# Designing a minibinder against ribosomal protein uL24

How can a small helical protein grip a surface where positively charged arginines lie among nonpolar side chains and exposed backbone? Covering nonpolar groups is generally favorable, but taking water away from a charge or a peptide group has a cost unless a new partner replaces it. This was the problem posed by a site on large ribosomal subunit protein uL24 from an unclassified Armatimonadota bacterium.

Target sequence: MGRQGLGIKRGDEVVVISGDDSKRRGEVLRVLRAQGKLVIQGVNMVTRHRRGGRRTSVQQMQSGRIEMPAPVDVSNVRLVCPRCDRPTTVRYVAAGDGGRTRACKKCQETLDDV

Starting binder, 78 residues: SKLEEAKEILREVRRKLDEKEPDYKEAAELAEKAINIVMGYGYKDFALKAYILMLQLQGIKDDEDIEEAKEILKELLQ

The predicted pose of the binder on its target:
Amino acid sequence: MGRQGLGIKRGDEVVVISGDDSKRRGEVLRVLRAQGKLVIQGVNMVTRHRRGGRRTSVQQMQSGRIEMPAPVDVSNVRLVCPRCDRPTTVRYVAAGDGGRTRACKKCQETLDDV
Amino acid sequence: SKLEEAKEILREVRRKLDEKEPDYKEAAELAEKAINIVMGYGYKDFALKAYILMLQLQGIKDDEDIEEAKEILKELLQ
């Protein structure tokens, strides 16, 4: 049973494993926990347009374009271990601070190196 | 400035989030308006954070989600 969707945090590097951005890597900018999604730098980029807004719009207002990372389902990514640079599964090991810490299943190094 | 116009809208979002029963959909629409105001004016970091705020507001389910939205908002209004 895969657990790649669990344990991913803001600042982690992830790799997309399915869809149009398959094999693309990026840094997690935010975890949208309630939605089960991630916002990942450079992944799933969509163009937003200002189409002349609703009530303050004059059609001559400057239109704008910006590319934004749309959310990606956590099931479509895997964590990339910063130590061994491989897509990996998170293991949780006991931490000295009374909690659990993340470790890479492949190289056994902790993922939170503070 | 366009940045101050957008921040004024985000202050309205802050006020709405402090209401007894916030209308999170309306708050998300206001966050989107702030994005649109700064779009194309070189405020890329602000626009990205406002976009993330909008996404967070669209998915509010519990108090932790609300607190995350407030944290993002605080960063935007500094």
């Amino acid at each position: 049973m895969g657990r790649q969707g669990l344990g991913i945090k803001r600042g982690d590097e992830v790799v997309v494993i399915s869809g149009d951005d398959s094999k693309r890597r990026g840094e997690v900018l935010r975890v949208l926990r309630a939605q089960g999604k991630l916002v990942i730098q450079g992944v799933n980029m969509v163009t937003r347009h200002r189409r002349g807004g609703r009530r303050t719009s004059v059609q001559q207002m400057q239109s704008g374009r910006i590319e934004m990372p749309a959310p990606v389902d956590v099931s479509n990514v895997r964590l990339v271990c910063p130590r061994c640079d491989r897509p990996t599964t998170v293991r949780y090991v006991a931490a000295g601070d009374g909690g659990r810490t993340r470790a890479c299943k492949k190289c056994q190094e902790t993922l939170d190196d503070v | 400035s366009k940045l101050e116009e957008a921040k004024e809208i985000l202050r309205e979002v802050r006020r709405k989030l402090d209401e007894k029963e916030p209308d999170y959909k309306e708050a998300a629409e206001l966050a989107e308006k702030a994005i649109n105001i700064v779009m194309g004016y070189g405020y890329k970091d602000f626009a990205l954070k406002a976009y993330i705020l909008m996404l967070q507001l669209q998915g509010i389910k519990d108090d932790e989600d609300i607190e995350e939205a407030k944290e993002i908002l605080k960063e935007l209004l500094q």

All structures here were modeled, so read every effect on binding as a prediction rather than a measurement.

In the starting model, binder M39 sat in the loop after helix 2, against target residues 48–50 and 64–66. Helix 3 laid L48, Y51, I52 and L55 across a patch that included target L29, L32, M68, P69 and P71. Binder E32 and E64 formed salt bridges with target R48 and R33, respectively.

At each step, a script made substitutions in the parent sequence, meaning the best design so far. Residues below belong to the binder unless identified as the target's.

## Step 1: Y51F and M54Y

Y51F with M54Y ranked lower than the parent sequence. On helix 3, Y51 had rested against target R48, M68 and P69 and hydrogen-bonded to that proline's backbone. Phenylalanine, lacking the hydroxyl, kept only target M68. M54 had grazed target R48, while Y54 found no lasting partner. The missing hydroxyl was a plausible cause, though it was not tested alone.

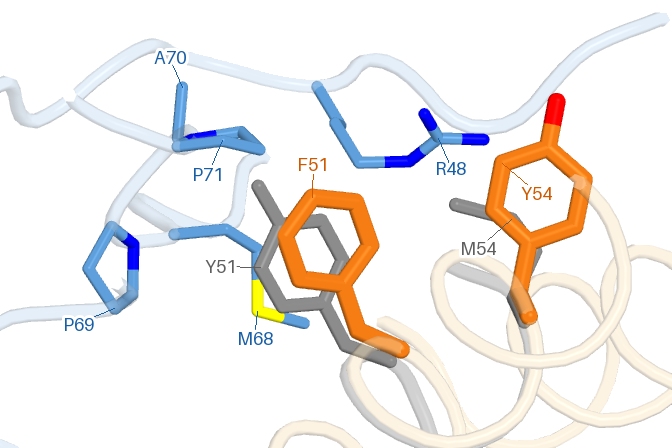
Y51F and M54Y near target R48, M68 and P69, with old side chains gray, new ones orange and target residues blue. Throughout, dashed lines are the polar contacts of just the one model drawn; some don't hold up in repeat predictions, and the text doesn't count them.

## Step 2: Y51M and K61Y

Pairing Y51M with K61Y gave a design that ranked far lower. It could not be placed reliably on the target, leaving its contacts unknown. Methionine offered neither the ring nor the hydroxyl of Y51, and the loop residue K61 had leaned on target A34, so either change may have mattered.

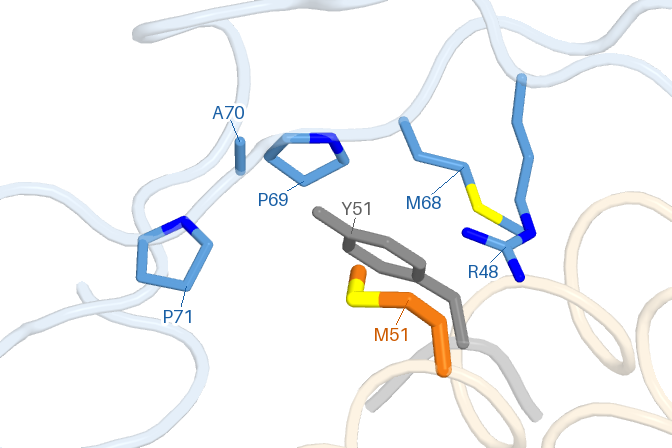
Y51M beside target R48, M68 and P69.

## Step 3: M39K, Y51F, L55I and Q56Y

Together, M39K, Y51F, L55I and Q56Y ranked far lower. No dependable binding arrangement emerged. Lysine brought a positive charge to where M39 had nestled among target R48, R50 and R65, which suggested repulsion. However, helix 3 also lost the Y51 hydroxyl and changed shape at positions 55 and 56, beside target L32.

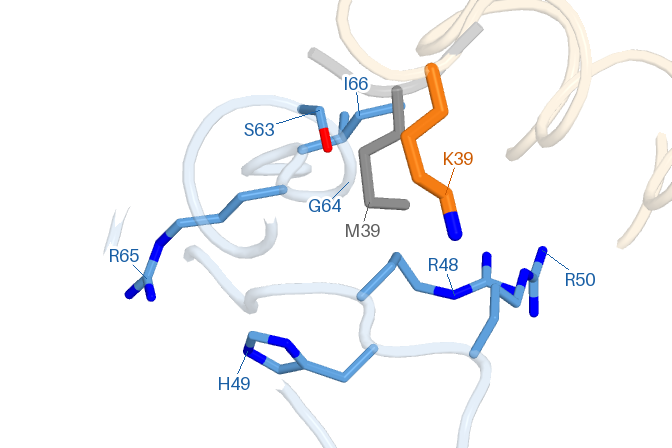
M39K among target R48, H49, R50, R65 and I66.

## Step 4: M39L and I52D

The variant carrying M39L and I52D ranked far lower. Its position on the target was uncertain. I52 had lain against target R30, so an aspartate might have seemed a natural partner, but an arginine also offers a nonpolar stem. Losing that contact may have hurt, as may exchanging flexible methionine for branched leucine.

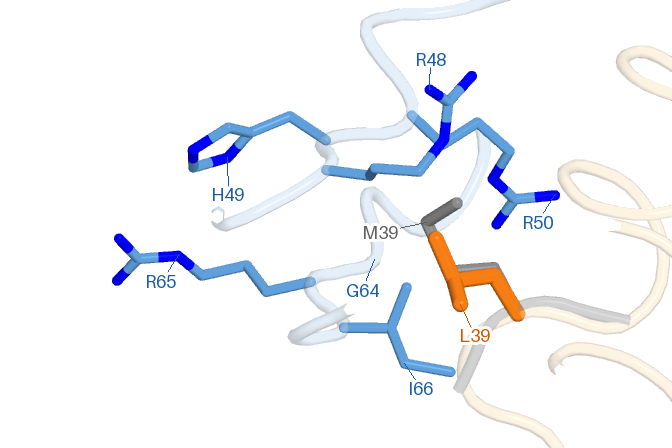
M39L overlaid on the parent's pose, with target R48, H49, R50 and I66.

## Step 5: I37Q and L55Y

With I37Q and L55Y, the design ranked lower. Y55 preserved the leucine's contacts with target L32 and P71 and its backbone hydrogen bond to target Q35. Nearby, though, Y51 lost its bond to target P69, perhaps because the larger ring shifted helix 3. On helix 2, Q37 gave up a marginal contact with target R50.

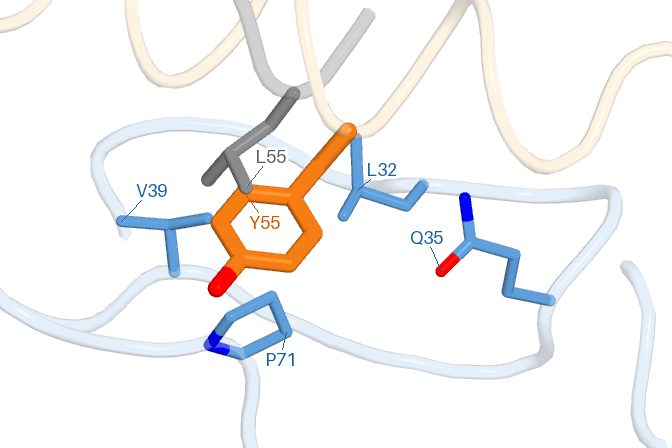
L55Y beside target L32, Q35 and P71.

## Step 6: E32G and L55R

E32G plus L55R ranked lower, leaving the starting design as the parent sequence. The modeled complex was too uncertain to interpret. Glycine removed the acid that had paired with target R48 and may have loosened helix 2, while arginine put a charge where L55 had met nonpolar target L32 and P71.

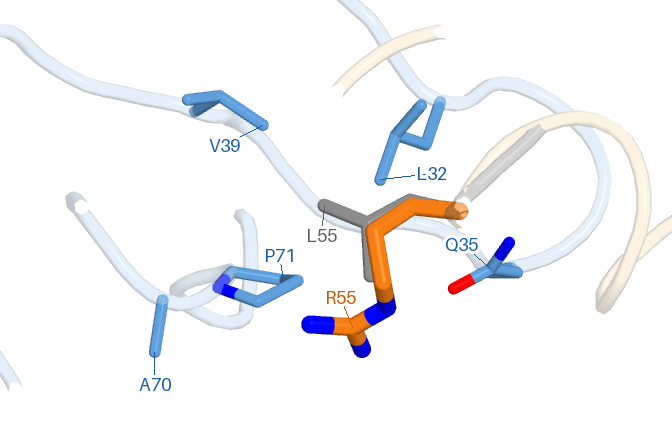
L55R superimposed on the parent's pose, near target L32, Q35 and P71.

## Step 7: N36Q and K74R

N36Q and K74R ranked higher, and both entered the parent sequence. On helix 2, N36 had touched target R50. Glutamine, one methylene longer, also reached target R51 and hydrogen-bonded to its backbone. Position 74 on helix 4 had no persistent target contact before or after, although E71 gained a salt bridge with target R30. The glutamine's reach offered the most direct explanation, but its effect was not isolated.

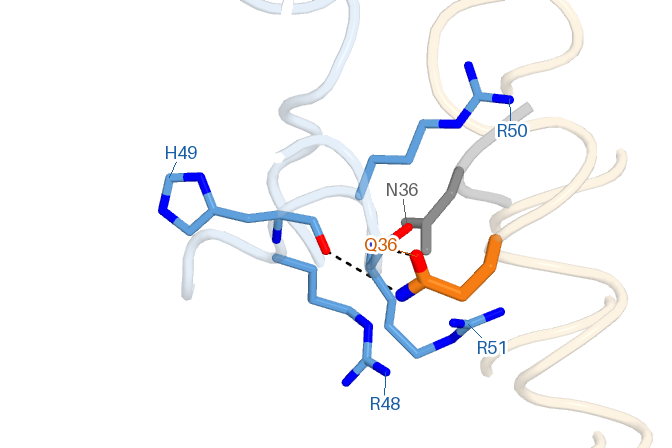
N36Q alongside target R48, H49, R50 and R51.

## Step 8: G40P, Y41W, A47R and E68A

The combination of G40P, Y41W, A47R and E68A ranked far lower than the new parent sequence. R47 made fuller contact with target I66 and M68, but W41 lost the tyrosine's hydrogen bond to target R50, and M39 slipped off target H49 and G64. Proline may have distorted this loop. On helix 4, A68 lost the glutamate's faint contacts, and D65 no longer paired with target R33.

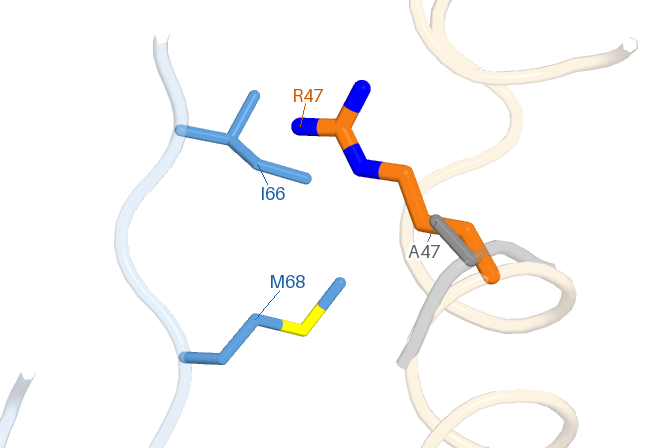
A47R next to target I66 and M68.

## Step 9: L55K and E64K

Introducing L55K and E64K sent the design far lower in the ranking. The prediction did not settle on a trustworthy complex. One lysine replaced a leucine facing target L32 and P71, and the other reversed the charge that had paired with target R33. Their separate costs could not be determined.

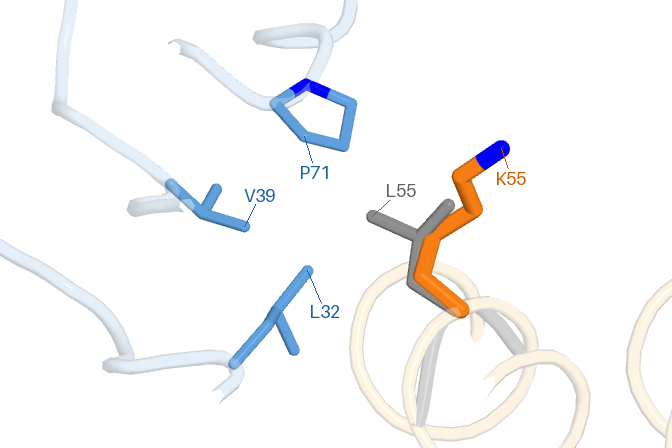
L55K mapped onto the parent's pose, with target L32, V39 and P71.

## Step 10: G59Y and E64R

The design with G59Y and E64R ranked higher and became the parent sequence. In the loop after helix 3, glycine had only skimmed target A34 and Q35, whereas tyrosine lay against both. R64 still touched target R33, but like charges now stood in place of a salt bridge. Elsewhere, the M39 backbone gained a hydrogen bond to target R50 as Y41 lost its own. The added ring may have outweighed the repulsion, or the arginine may have contributed useful contact itself.

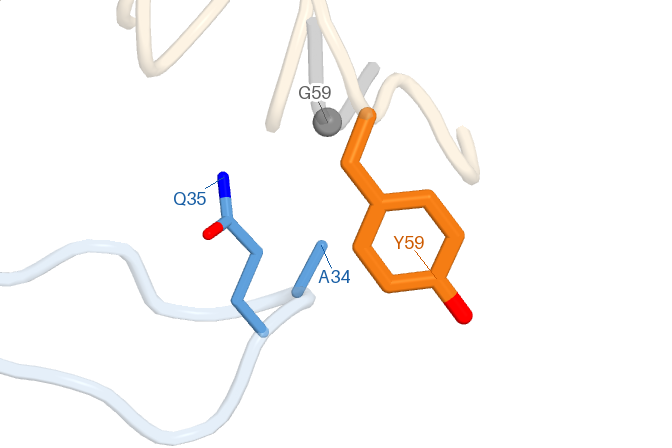
G59Y beside target A34 and Q35.

## Step 11: Y41F and R64Y

Y41F combined with R64Y ranked lower. F41 only brushed target R50, as Y41 had. Y64 stayed against target R33 and removed the like-charge pairing, which might have been expected to help. The contacts did not explain this result.

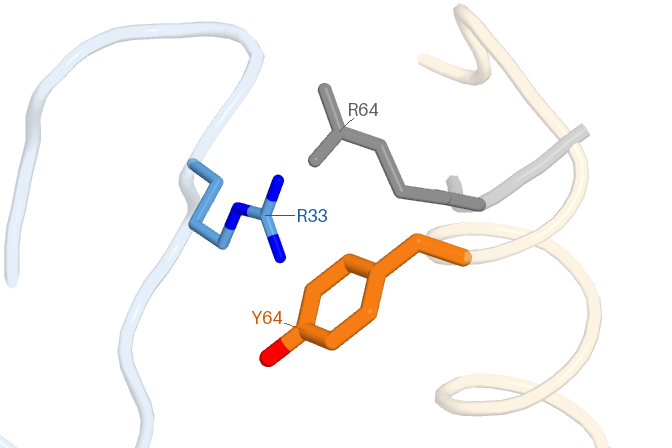
R64Y next to target R33.

## Step 12: E32Q, A47S, L48S and L55M

After E32Q, A47S, L48S and L55M, the design ranked far lower. Its placement was unreliable. Glutamine removed the charge with which E32 had by then engaged target R48 and R51. The serines reduced the nonpolar surface facing target I66, M68 and P69. Either loss could have mattered, obscuring any effect of methionine at position 55.

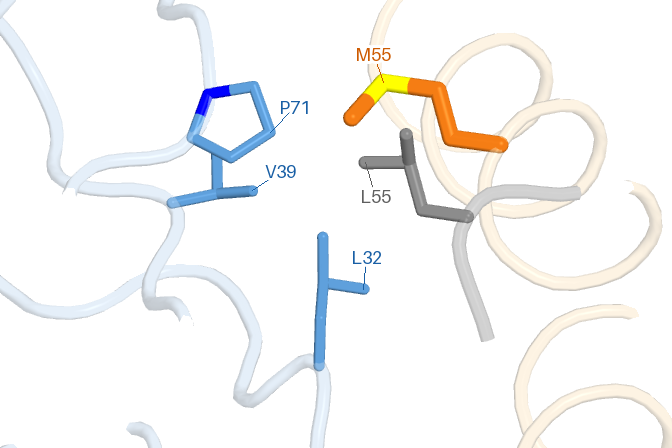
L55M near target L32, V39 and P71.

## Step 13: Q36K and R64W

Q36K and R64W together ranked far lower. Q36 had hydrogen-bonded to the backbone of target H49 and R51, but lysine kept only the latter bond, and M39 lost its backbone bond to target R50. W64 remained against target R33. A neutral amide, able to both donate and accept hydrogen bonds, probably suited this basic segment better than lysine, though tryptophan may have shared the blame.

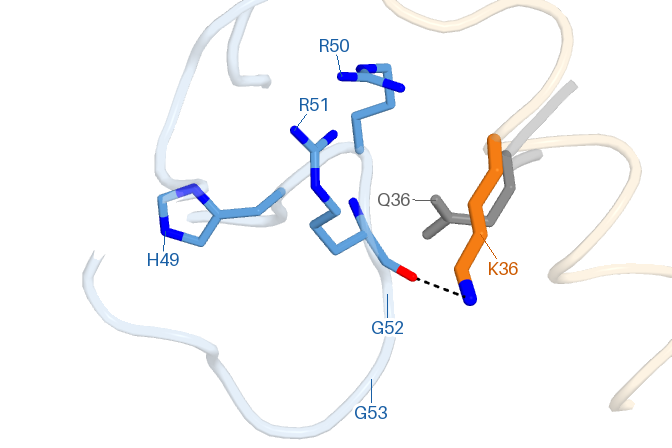
Q36K alongside target H49, R50 and R51.

## Step 14: E32F and E68W

The pair E32F and E68W ranked far lower. No clear binding geometry was predicted. Both substitutions exchanged an acid for a bulky ring near arginines: E32 had paired with target R48 and R51, and E68 had just reached target R30. Lost charge complementarity was a reasonable interpretation.

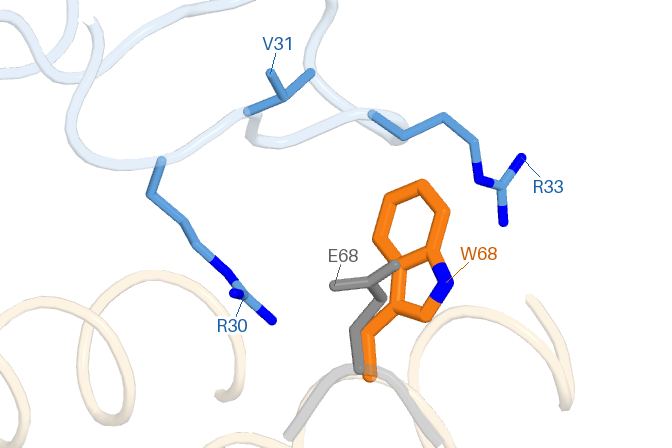
E68W near target R30, V31 and R33.

## Step 15: I9V, Y24F, E32D and L55N

I9V, Y24F, E32D and L55N ranked higher, and all were carried forward. Positions 9 and 24, on helices 1 and 2, had no sustained target contact in either design. D32 kept the salt bridge to target R48 but lost target R51. N55 retained contact with target P71 and the backbone bond to target Q35, while releasing target L32.

Meanwhile, the Q36 backbone gained a hydrogen bond to target R50, and Y51 reached target A70. The smaller side chains may have let the binder settle differently, but no single substitution could be credited.

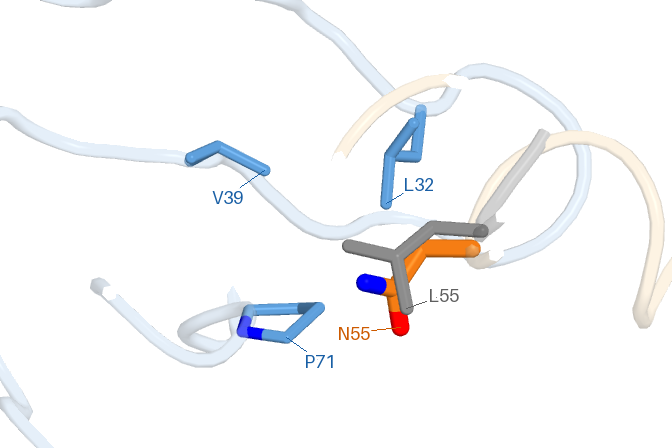
L55N near target L32, V39 and P71.

## Step 16: M39K, A47M, R64K and I72F

The set M39K, A47M, R64K and I72F ranked far lower and was discarded. The binder's orientation was unresolved. As in step 3, lysine replaced the methionine lodged beside target R50 and I66, making it a likely contributor. Added bulk at position 47, near target M68, or position 72, against target R30, could also have interfered, as could the change facing target R33.

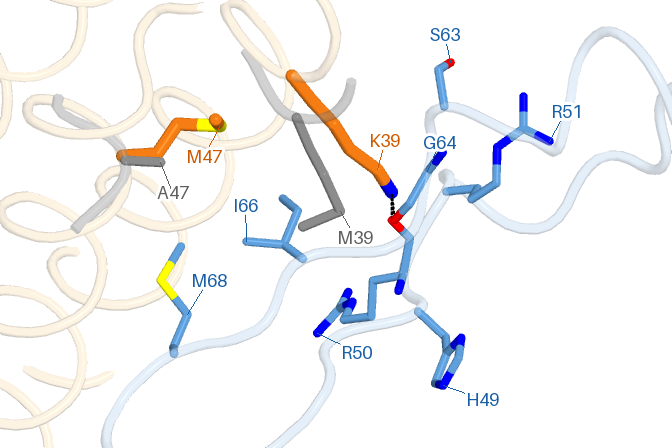
M39K and A47M with target H49, R50, I66 and M68.

## What this target wants from a binder

The best design came from step 15 and ranked far higher than the start, with a confidently predicted interface. It carried I9V, Y24F, E32D, N36Q, L55N, G59Y, E64R and K74R.

Final sequence: SKLEEAKEVLREVRRKLDEKEPDFKEAAELADKAIQIVMGYGYKDFALKAYILMNQLQYIKDDRDIEEAKEILRELLQ

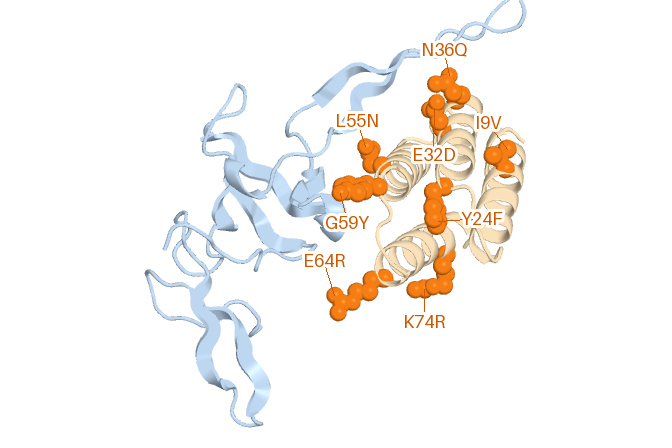
The whole final complex, with the target pale blue, the binder pale orange and side chains that differ from the start as orange spheres.

Because substitutions always came in groups, preferences at single positions remained inferences. Along target residues 48–51, the predictions favored an acid at binder position 32, a glutamine at 36 that reached the backbone, and a flexible, nonpolar methionine at 39. On helix 3, they favored keeping L48, Y51 and I52 against the target's strands, although the final model no longer showed the original Y51 hydrogen bond. Position 55 accepted a compact asparagine, and a tyrosine at 59 covered target A34 and Q35.

Acids complemented the surrounding charge: D62, D65 and E68 paired with target R33, E71 with target R30, and E75 with target R10 and R30. I72 added nonpolar contact with target R30, and position 64 tolerated arginine despite facing target R33.

The predictions disfavored designs that removed the acid at 32, replaced M39 or Y51, made 48 or 52 polar, put an aromatic ring at 55, or introduced positive charge at 36, 39 or 55.